# Designing an antibody against a NIPSNAP domain-containing protein

The target, a NIPSNAP domain-containing protein: MLLDVRTYTARPGTLKKHLALYEEYGFDIQRKHLGEPLAYLVAESGKLNCYTHIWVYQDAADRSERRNNLQADPAWAVYLEKSANAAYLVSQENQLMTPAKFAPLK

The starting antibody Fv, numbered sequentially along each chain: VH: QVQLVQSGAEVKKPGASVKVSCKASGYIFIIYYMEWVRQAPRQGLEWMGEIFPGSGLTRLNQKFKDRVTMTRDTSTSTVYMELSSLRSEDTAVYYCARGDYAEGLDYWGQGTLVTVSS VL: DIVMTQTPLSLSVTPGQPASISCRSSQSLVKSSGFTFLYWYLHKPGQPPQLLIYEVSKRASGVPDRFSGSGSGTDFTLKISRVEAEDVGVYYCMQLLQPPYTFGGGTKVEIK

Here is the predicted structure of the unmutated complex.
């Protein structure tokens, strides 16, 4: 099991607008290729105006294949163009993680 | 290889409850919906509801809302569907099926016959 | 609720001949993303239902190319170019756009 833990930061006052844009144009296409996200989380404190979303893969080969299929989908390109034009996002980062052996998530 | 293995057939009296299990293997259990579909004798397929095992959240067909409960155990990769206040018209084969966002209900359990008779 | 209407209720087909099954939805099954949530299932005697077609026209793994799906919006068709003995069963269309998810009434396909 390989988890891709992604944190995106939006300009103050634009996070809700970004998530609405994503929900309308990107979310269905992303799920089509990546499956359901494990979590989709909005910051309530600390570093505000950011959200974390977690995608689960069998391994790195599975992640590469699914992400290649996503990037090849014209509807995903439409979402990416709309997101770029709206310019709500200011940064993106991720961490590839594996579950600890003692944890119930496996 | 994706597999869904259901618990065995059950005979119940009207007013009782039944709990059907569905054990999943061969895929990442927590990121696919599990759907429940039934078929009464000489009838079509009827969707009962779904559970997301990663969170335990459910969406239930309003027809069954007050009588159906869906739960899961992530440690055993098993979902459960419990139907209460059974009636004779609840006699059916009950299926679990994996819900994939793109391919829909792509893998199905073998079915569990529930017979409700006095 | 989205109502799915299948016709015919049954077909009796000579082996090797084509079959065609119609499915209509009470509303469009297309999201703004472009995805159409229309699926076809085959329920063979003694087996659980099996996925044949997803997203209107895409064949599931292992499904022979004699099966094809087409349609748009609210009007969909499943075609079997040459019916074989193993194709006997009840065919269902299904929408997965929104709960409650709903099936068509089924079309029983038999060999003459």
């Amino acid at each position: 099991m390989l988890l891709d833990v992604r944190t995106y930061t939006a300009r103050p006052g634009t996070l809700k607008k970004h998530l609405a844009l994503y929900e309308e144009y990107g979310f269905d296409i992303q799920r089509k290729h990546l499956g359901e996200p494990l979590a989709y989380l909005v910051a309530e404190s600390g570093k505000l105006n950011c959200y974390t979303h977690i995608w689960v893969y069998q391994d790195a080969a599975d992640r590469s294949e699914r992400r290649n299929n996503l990037q090849a989908d014209p509807a995903w390109a439409v979402y990416l163009e709309k997101s770029a034009n709206a310019a709500y996002l200011v940064s993106q980062e991720n961490q590839l993680m594996t579950p600890a052996k003692f944890a119930p998530l496996k | 290889q994706v597999q869904l293995v259901q618990s065995g057939a059950e005979v119940k009296k009207p007013g009782a409850s039944v709990k059907v299990s569905c054990k999943a293997s061969g895929y990442i259990f927590i990121i696919y919906y599990m759907e429940w579909v039934r078929q009464a004798p000489r009838q079509g397929l009827e969707w009962m509801g779904e559970i997301f095992p990663g969170s335990g959240l459910t969406r239930l067909n309003q027809k069954f809302k007050d009588r159906v409960t869906m739960t899961r155990d992530t440690s055993t990769s098993t979902v459960y569907m419990e139907l209460s206040s059974l009636r004779s018209e609840d006699t059916a084969v009950y299926y679990c099926a994996r819900g994939d966002y793109a391919e829909g209900l792509d893998y199905w359990g073998q079915g569990t016959l529930v017979t409700v008779s006095s | 609720d989205i109502v799915m209407t299948q016709t015919p209720l049954s077909l009796s087909v000579t082996p090797g001949q084509p079959a065609s099954i119609s499915c209509r939805s009470s509303q469009s099954l297309v999201k703004s993303s472009g995805f159409t949530f229309l699926y076809w299932y085959l329920h063979k005697p003694g087996q659980p239902p099996q996925l044949l077609i997803y997203e209107v026209s895409k064949r599931a793994s292992g499904v022979p190319d004699r099966f094809s799906g087409s349609g748009s919006g609210t009007d969909f068709t499943l075609k079997i170019s040459r019916v074989e003995a193993e194709d006997v069963g009840v065919y269902y269309c299904m929408q997965l756009l929104q709960p409650p998810y709903t099936f068509g009434g089924g079309t029983k396909v038999e060999i003459k």

Every structure and binding outcome here is a computational prediction, not a measurement.

## Round 1: heavy-chain I30V

Problem: Is there any binding benefit from I30V in CDR-H1?

Solution: No predicted benefit, no harm. Valine is one carbon smaller but still rests against target Leu38 and Leu105, so that carbon seems dispensable. The starting design stays.

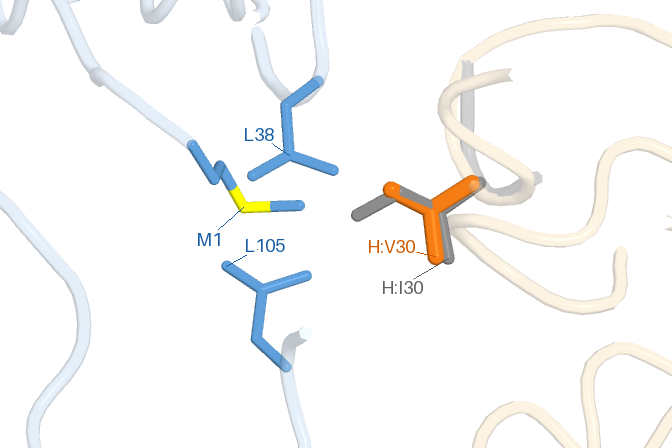
Heavy-chain I30V, with the old side chain gray, the new one orange, and target Met1, Leu38 and Leu105 blue. Each close-up shows one of several predicted models, with close polar atoms joined by dashes; some don't hold up in repeat predictions, and the text doesn't count them.

## Round 2: heavy-chain Y33F, F52K and Y101F

Problem: Are Y33F, F52K and Y101F, one in each heavy-chain CDR, predicted to strengthen or weaken binding?

Solution: They are predicted to strengthen it. Lys52 keeps phenylalanine's contact with target Glu36 and adds a salt bridge. Phe33 stays against that glutamate, and heavy-chain Ile31 gains a backbone hydrogen bond to it. Phe101 gives up tyrosine's hydrogen bond to target Asp28 but still lies along Asp28, Arg31 and Lys32.

The new charge pair is a plausible cause, though no change is tested alone. All three carry forward.

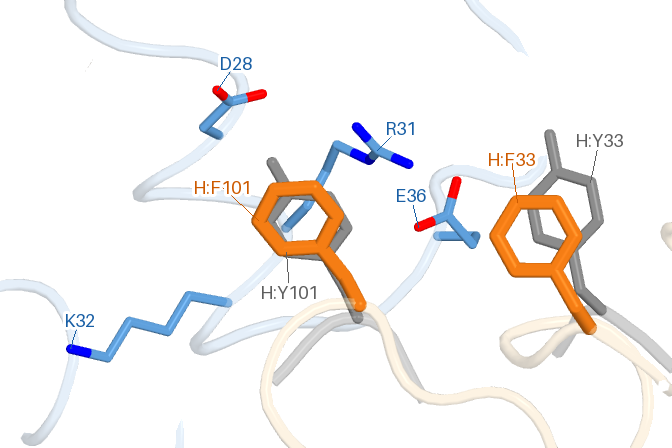
Heavy-chain Y101F and Y33F with target Asp28, Arg31, Lys32 and Glu36.

## Round 3: heavy-chain I28F, K52M and F101K

Problem: Should I28F, K52M and F101K go into affinity maturation?

Solution: No; they are predicted to undermine binding. Phe28 in CDR-H1 keeps isoleucine's contacts, but neutral Met52 loses the salt bridge to target Glu36. Lys101 pairs with target Asp28 while sitting near the like charge of Arg31, and light-chain Ser33 loses its hold on Asp28. The new salt bridge may not repay these costs.

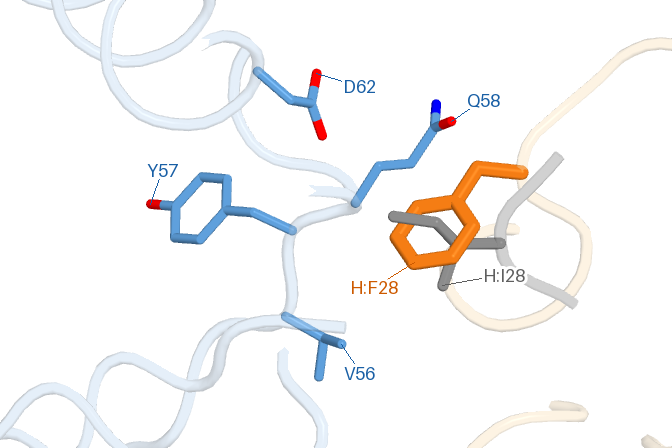
Heavy-chain I28F with target Val56, Tyr57, Gln58 and Asp62.

## Round 4: heavy-chain I30F and Y32W

Problem: Does binding gain anything from I30F and Y32W in CDR-H1?

Solution: Nothing. The pair is a large predicted liability. Phe30 meets target Leu105 as isoleucine does, and Trp32 trades a faint contact with target Arg66 for one with Gly35. The bulkier rings may fit poorly, but the contacts do not explain so large a loss.

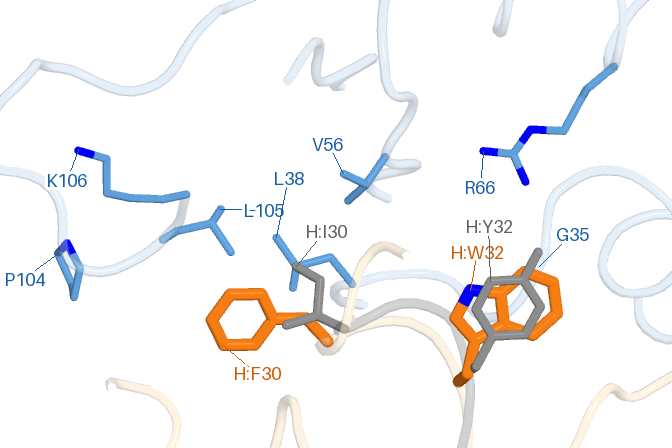
Heavy-chain I30F and Y32W with target Gly35, Arg66 and Leu105.

## Round 5: heavy-chain Y32F

Problem: Is Y32F expected to strengthen or weaken binding?

Solution: Neither; predicted binding stays about the same. Tyr32 only grazes target Arg66, and phenylalanine has no lasting contact, so the hydroxyl appears to add little. Tyrosine stays.

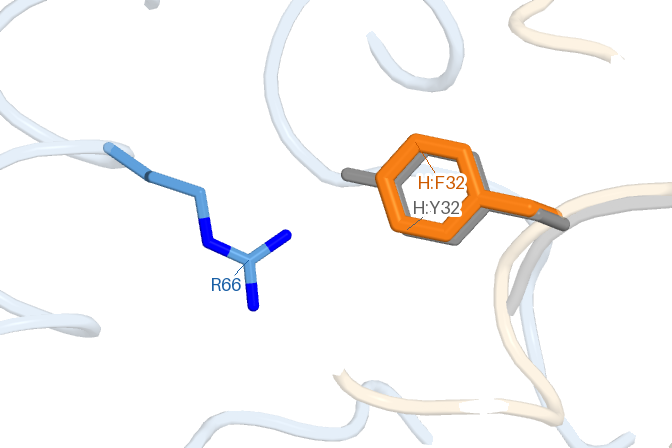
Heavy-chain Y32F with target Arg66.

## Round 6: heavy-chain I28F and F33Y

Problem: Do I28F and F33Y in CDR-H1 belong in the next design?

Solution: No; modelled binding weakens. Phe28 adds target Met1 to its contacts with Val56, Tyr57 and Gln58. Tyr33 still touches target Glu36, but heavy-chain Lys52 loses its salt bridge there. That indirect loss may be the cost, and either change could cause it.

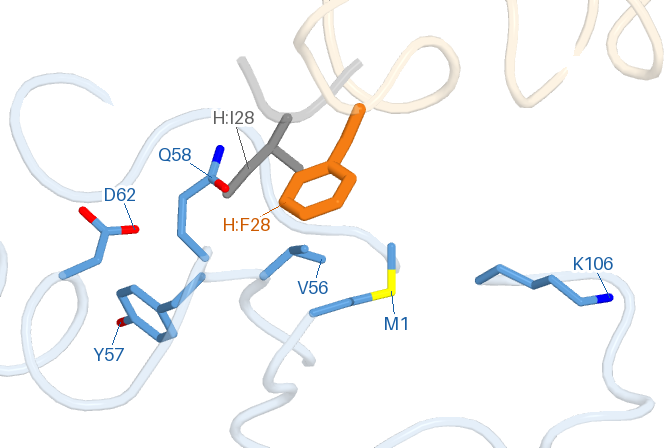
Heavy-chain I28F with target Met1, Val56, Tyr57 and Gln58.

## Round 7: heavy-chain F33M and F101V, light-chain S33M

Problem: Any benefit from heavy-chain F33M and F101V together with S33M in CDR-L1?

Solution: None. Predicted binding falls sharply. Heavy-chain Met33 still touches target Glu36, but the shorter Val101 no longer reaches target Lys32. Light-chain Met33 gives up serine's hydrogen bond to target Asp28 and lies against Tyr25 and Val78 instead. Together, these losses probably loosen the grip on the target helix that carries Asp28 and Lys32.

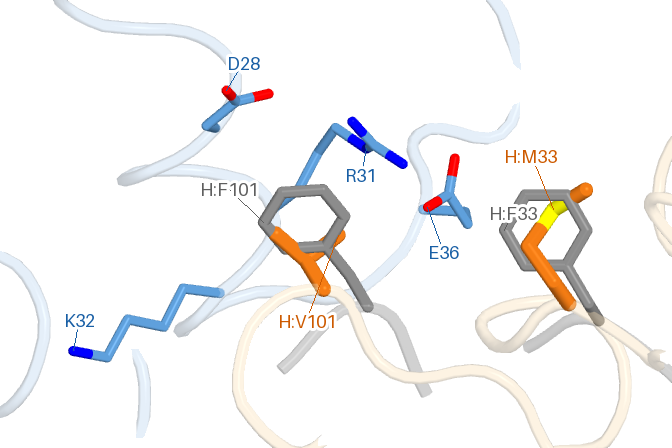
Heavy-chain F101V and F33M with target Asp28, Arg31, Lys32 and Glu36.

## Round 8: heavy-chain F33E and F101D

Problem: Do F33E and F101D strengthen or weaken predicted binding?

Solution: They are predicted to weaken it greatly. The antibody cannot be placed reliably, so its new contacts are unknown. The changes replace rings lying against target Glu36 and Asp28 with acids, making repulsion and lost packing reasonable suspects.

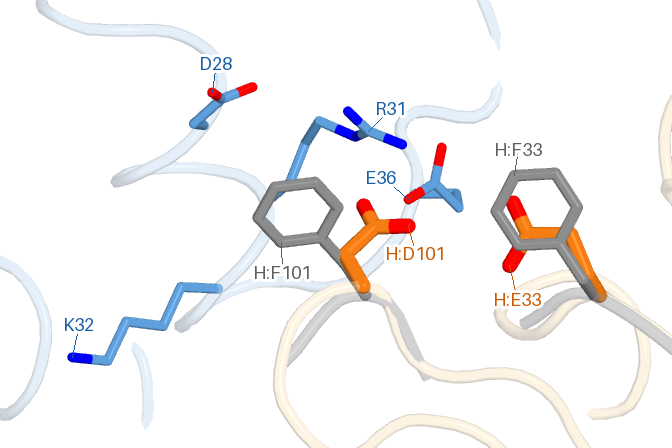
Heavy-chain F101D and F33E laid onto the earlier design's pose, with target Asp28, Arg31, Lys32 and Glu36.

## Round 9: heavy-chain A102W

Problem: Should A102W in CDR-H3 go into affinity maturation?

Solution: Yes; it is predicted to boost binding. Like alanine, tryptophan touches target Lys32, but its broad ring probably covers more of the lysine's hydrocarbon stem. Target Lys32 loses contact with heavy-chain Phe101 and is no longer near light-chain Lys58, which may ease repulsion. Trp102 joins the best design so far.

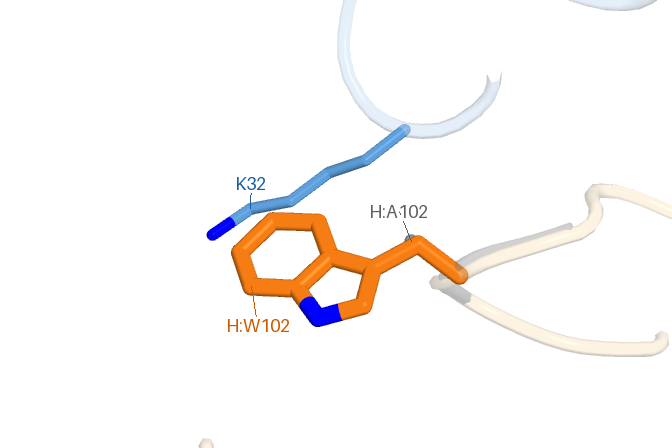
Heavy-chain A102W with target Lys32.

## Round 10: heavy-chain K52I and F101M

Problem: Is there a binding benefit from K52I and F101M?

Solution: None. They carry a heavy predicted penalty. Ile52 loses both the packing and the salt bridge with target Glu36. Met101 keeps the ring's partners, target Asp28 and Arg31, though light-chain Ser33 sits less closely against Asp28. The missing charge pair may matter most, but the two changes are not separated.

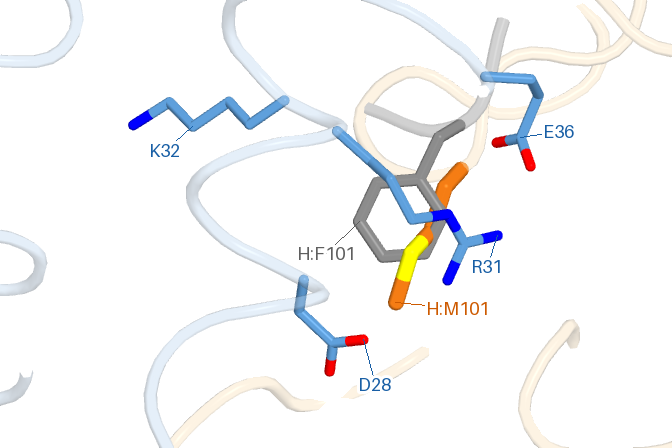
Heavy-chain F101M with target Asp28, Arg31, Lys32 and Glu36.

## Round 11: heavy-chain I28H and W102E

Problem: Are I28H and W102E expected to tighten or loosen binding?

Solution: They are expected to loosen it severely, and no dependable binding arrangement emerges. Glutamate might seem a natural partner for target Lys32, but it removes the ring, while histidine makes the contact with target Val56, Tyr57 and Gln58 more polar. Lost hydrophobic packing at either site could be responsible.

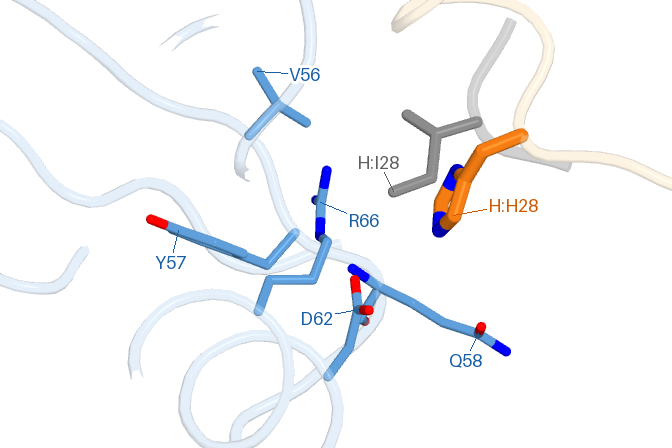
Heavy-chain I28H with target Val56, Tyr57 and Gln58.

## Round 12: heavy-chain I30W and F101N, light-chain S32Y

Problem: Should heavy-chain I30W and F101N go forward with S32Y in CDR-L1?

Solution: No; computed binding is far poorer, and the complex is too uncertain to read contacts from. Tryptophan may crowd isoleucine's place beside target Val56 and Leu105, and asparagine removes the ring from target Asp28 and Arg31. Tyrosine also adds bulk where serine only brushes target Glu24.

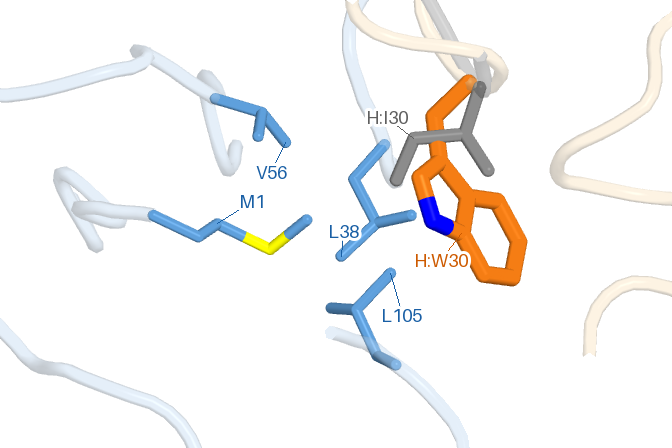
Heavy-chain I30W with target Met1, Leu38, Val56 and Leu105.

## Round 13: heavy-chain I30V and E103K

Problem: Any benefit from combining I30V with E103K in CDR-H3?

Solution: Yes, a predicted benefit. Val30 keeps the contacts with target Val56 and Leu105, and neither residue at 103 touches the target consistently, so contacts do not explain the gain. Because I30V is neutral in round 1, the charge reversal is the likelier contributor, though it is not tested alone. Both carry forward.

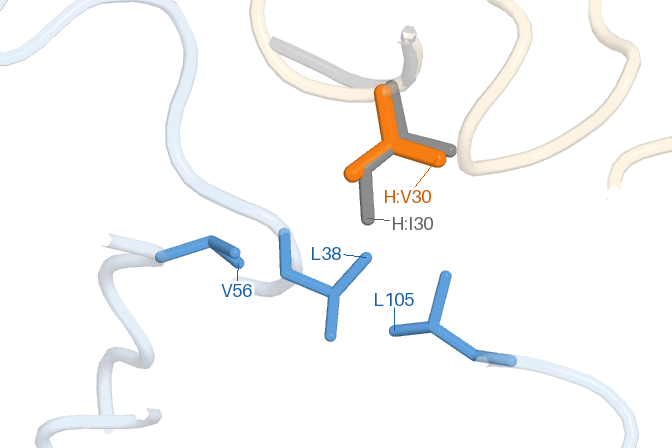
Heavy-chain I30V with target Leu38, Val56 and Leu105.

## Round 14: heavy-chain I31L

Problem: Is I31L in CDR-H1 predicted to strengthen or weaken binding?

Solution: It is predicted to weaken it. Leucine keeps the backbone hydrogen bond to target Glu36 and the contact with Val56, but loses Gly35. Isoleucine branches closer to the backbone, which may suit this target loop better. Ile31 stays.

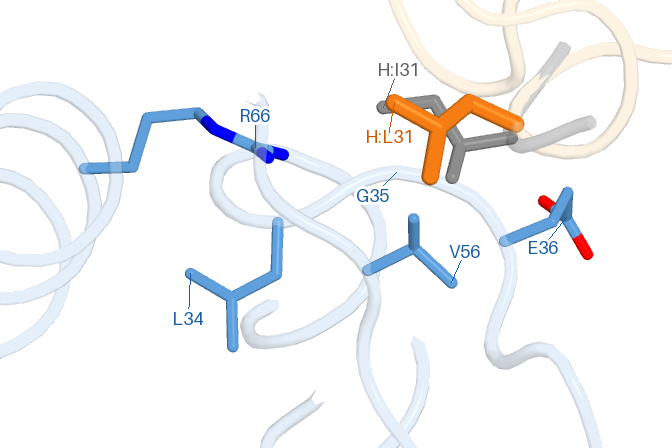
Heavy-chain I31L with target Gly35, Glu36 and Val56.

## Round 15: heavy-chain G54N

Problem: Should G54N in CDR-H2 go into affinity maturation?

Solution: It is optional; predicted binding seems unaffected. Glycine hardly reaches target Leu38, whereas asparagine hydrogen-bonds to its backbone. Meanwhile, heavy-chain framework residue Thr74 loses its hydrogen bond to the backbone of target Pro104, so the effects may cancel. Gly54 stays.

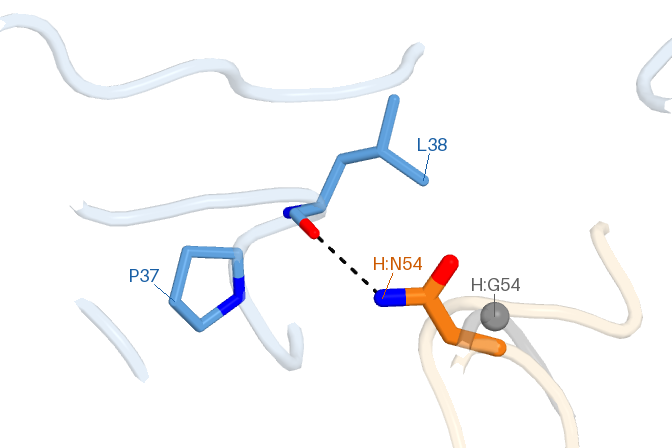
Heavy-chain G54N with target Pro37 and Leu38.

## What this target wants from a binder

The best design overall comes from round 13 and carries heavy-chain I30V, Y33F, F52K, Y101F, A102W and E103K. It is predicted to bind far better than the start, with a confidently modelled interface.

Its sequence: VH: QVQLVQSGAEVKKPGASVKVSCKASGYIFVIYFMEWVRQAPRQGLEWMGEIKPGSGLTRLNQKFKDRVTMTRDTSTSTVYMELSSLRSEDTAVYYCARGDFWKGLDYWGQGTLVTVSS VL: DIVMTQTPLSLSVTPGQPASISCRSSQSLVKSSGFTFLYWYLHKPGQPPQLLIYEVSKRASGVPDRFSGSGSGTDFTLKISRVEAEDVGVYYCMQLLQPPYTFGGGTKVEIK

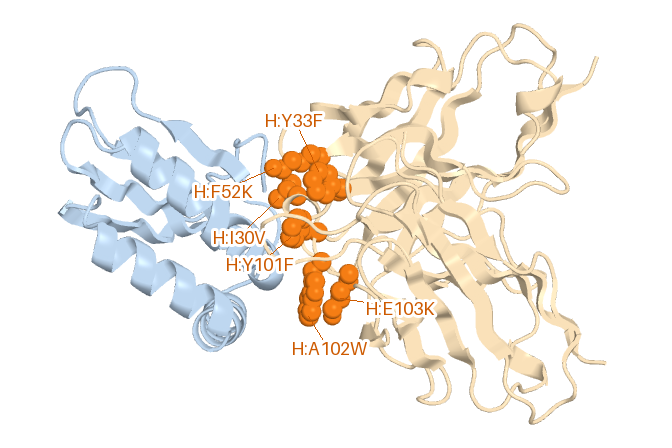
The whole final complex, with the target pale blue, the binder pale orange and the changed side chains as orange spheres.

Around target Glu36, the predictions favor heavy-chain Lys52 for a salt bridge, Phe33 for packing and Ile31 for a close fit beside its backbone hydrogen bond. Along the target helix bearing Asp28, Arg31 and Lys32, they favor aromatic rings at heavy-chain 101 and 102, with light-chain Lys31 and Ser33 as polar partners for Asp28. Near target Val56 and Leu105, modest aliphatic side chains suit heavy-chain 28 and 30. Lysine at heavy-chain 103 may help without direct contact.

The predictions disfavor leucine at heavy-chain 31. They also disfavor heavy-chain variants that remove Lys52, put rings at 28 or 30, or replace the rings at 33, 101 or 102 with non-aromatic side chains, although those warnings all come from changes made in combination.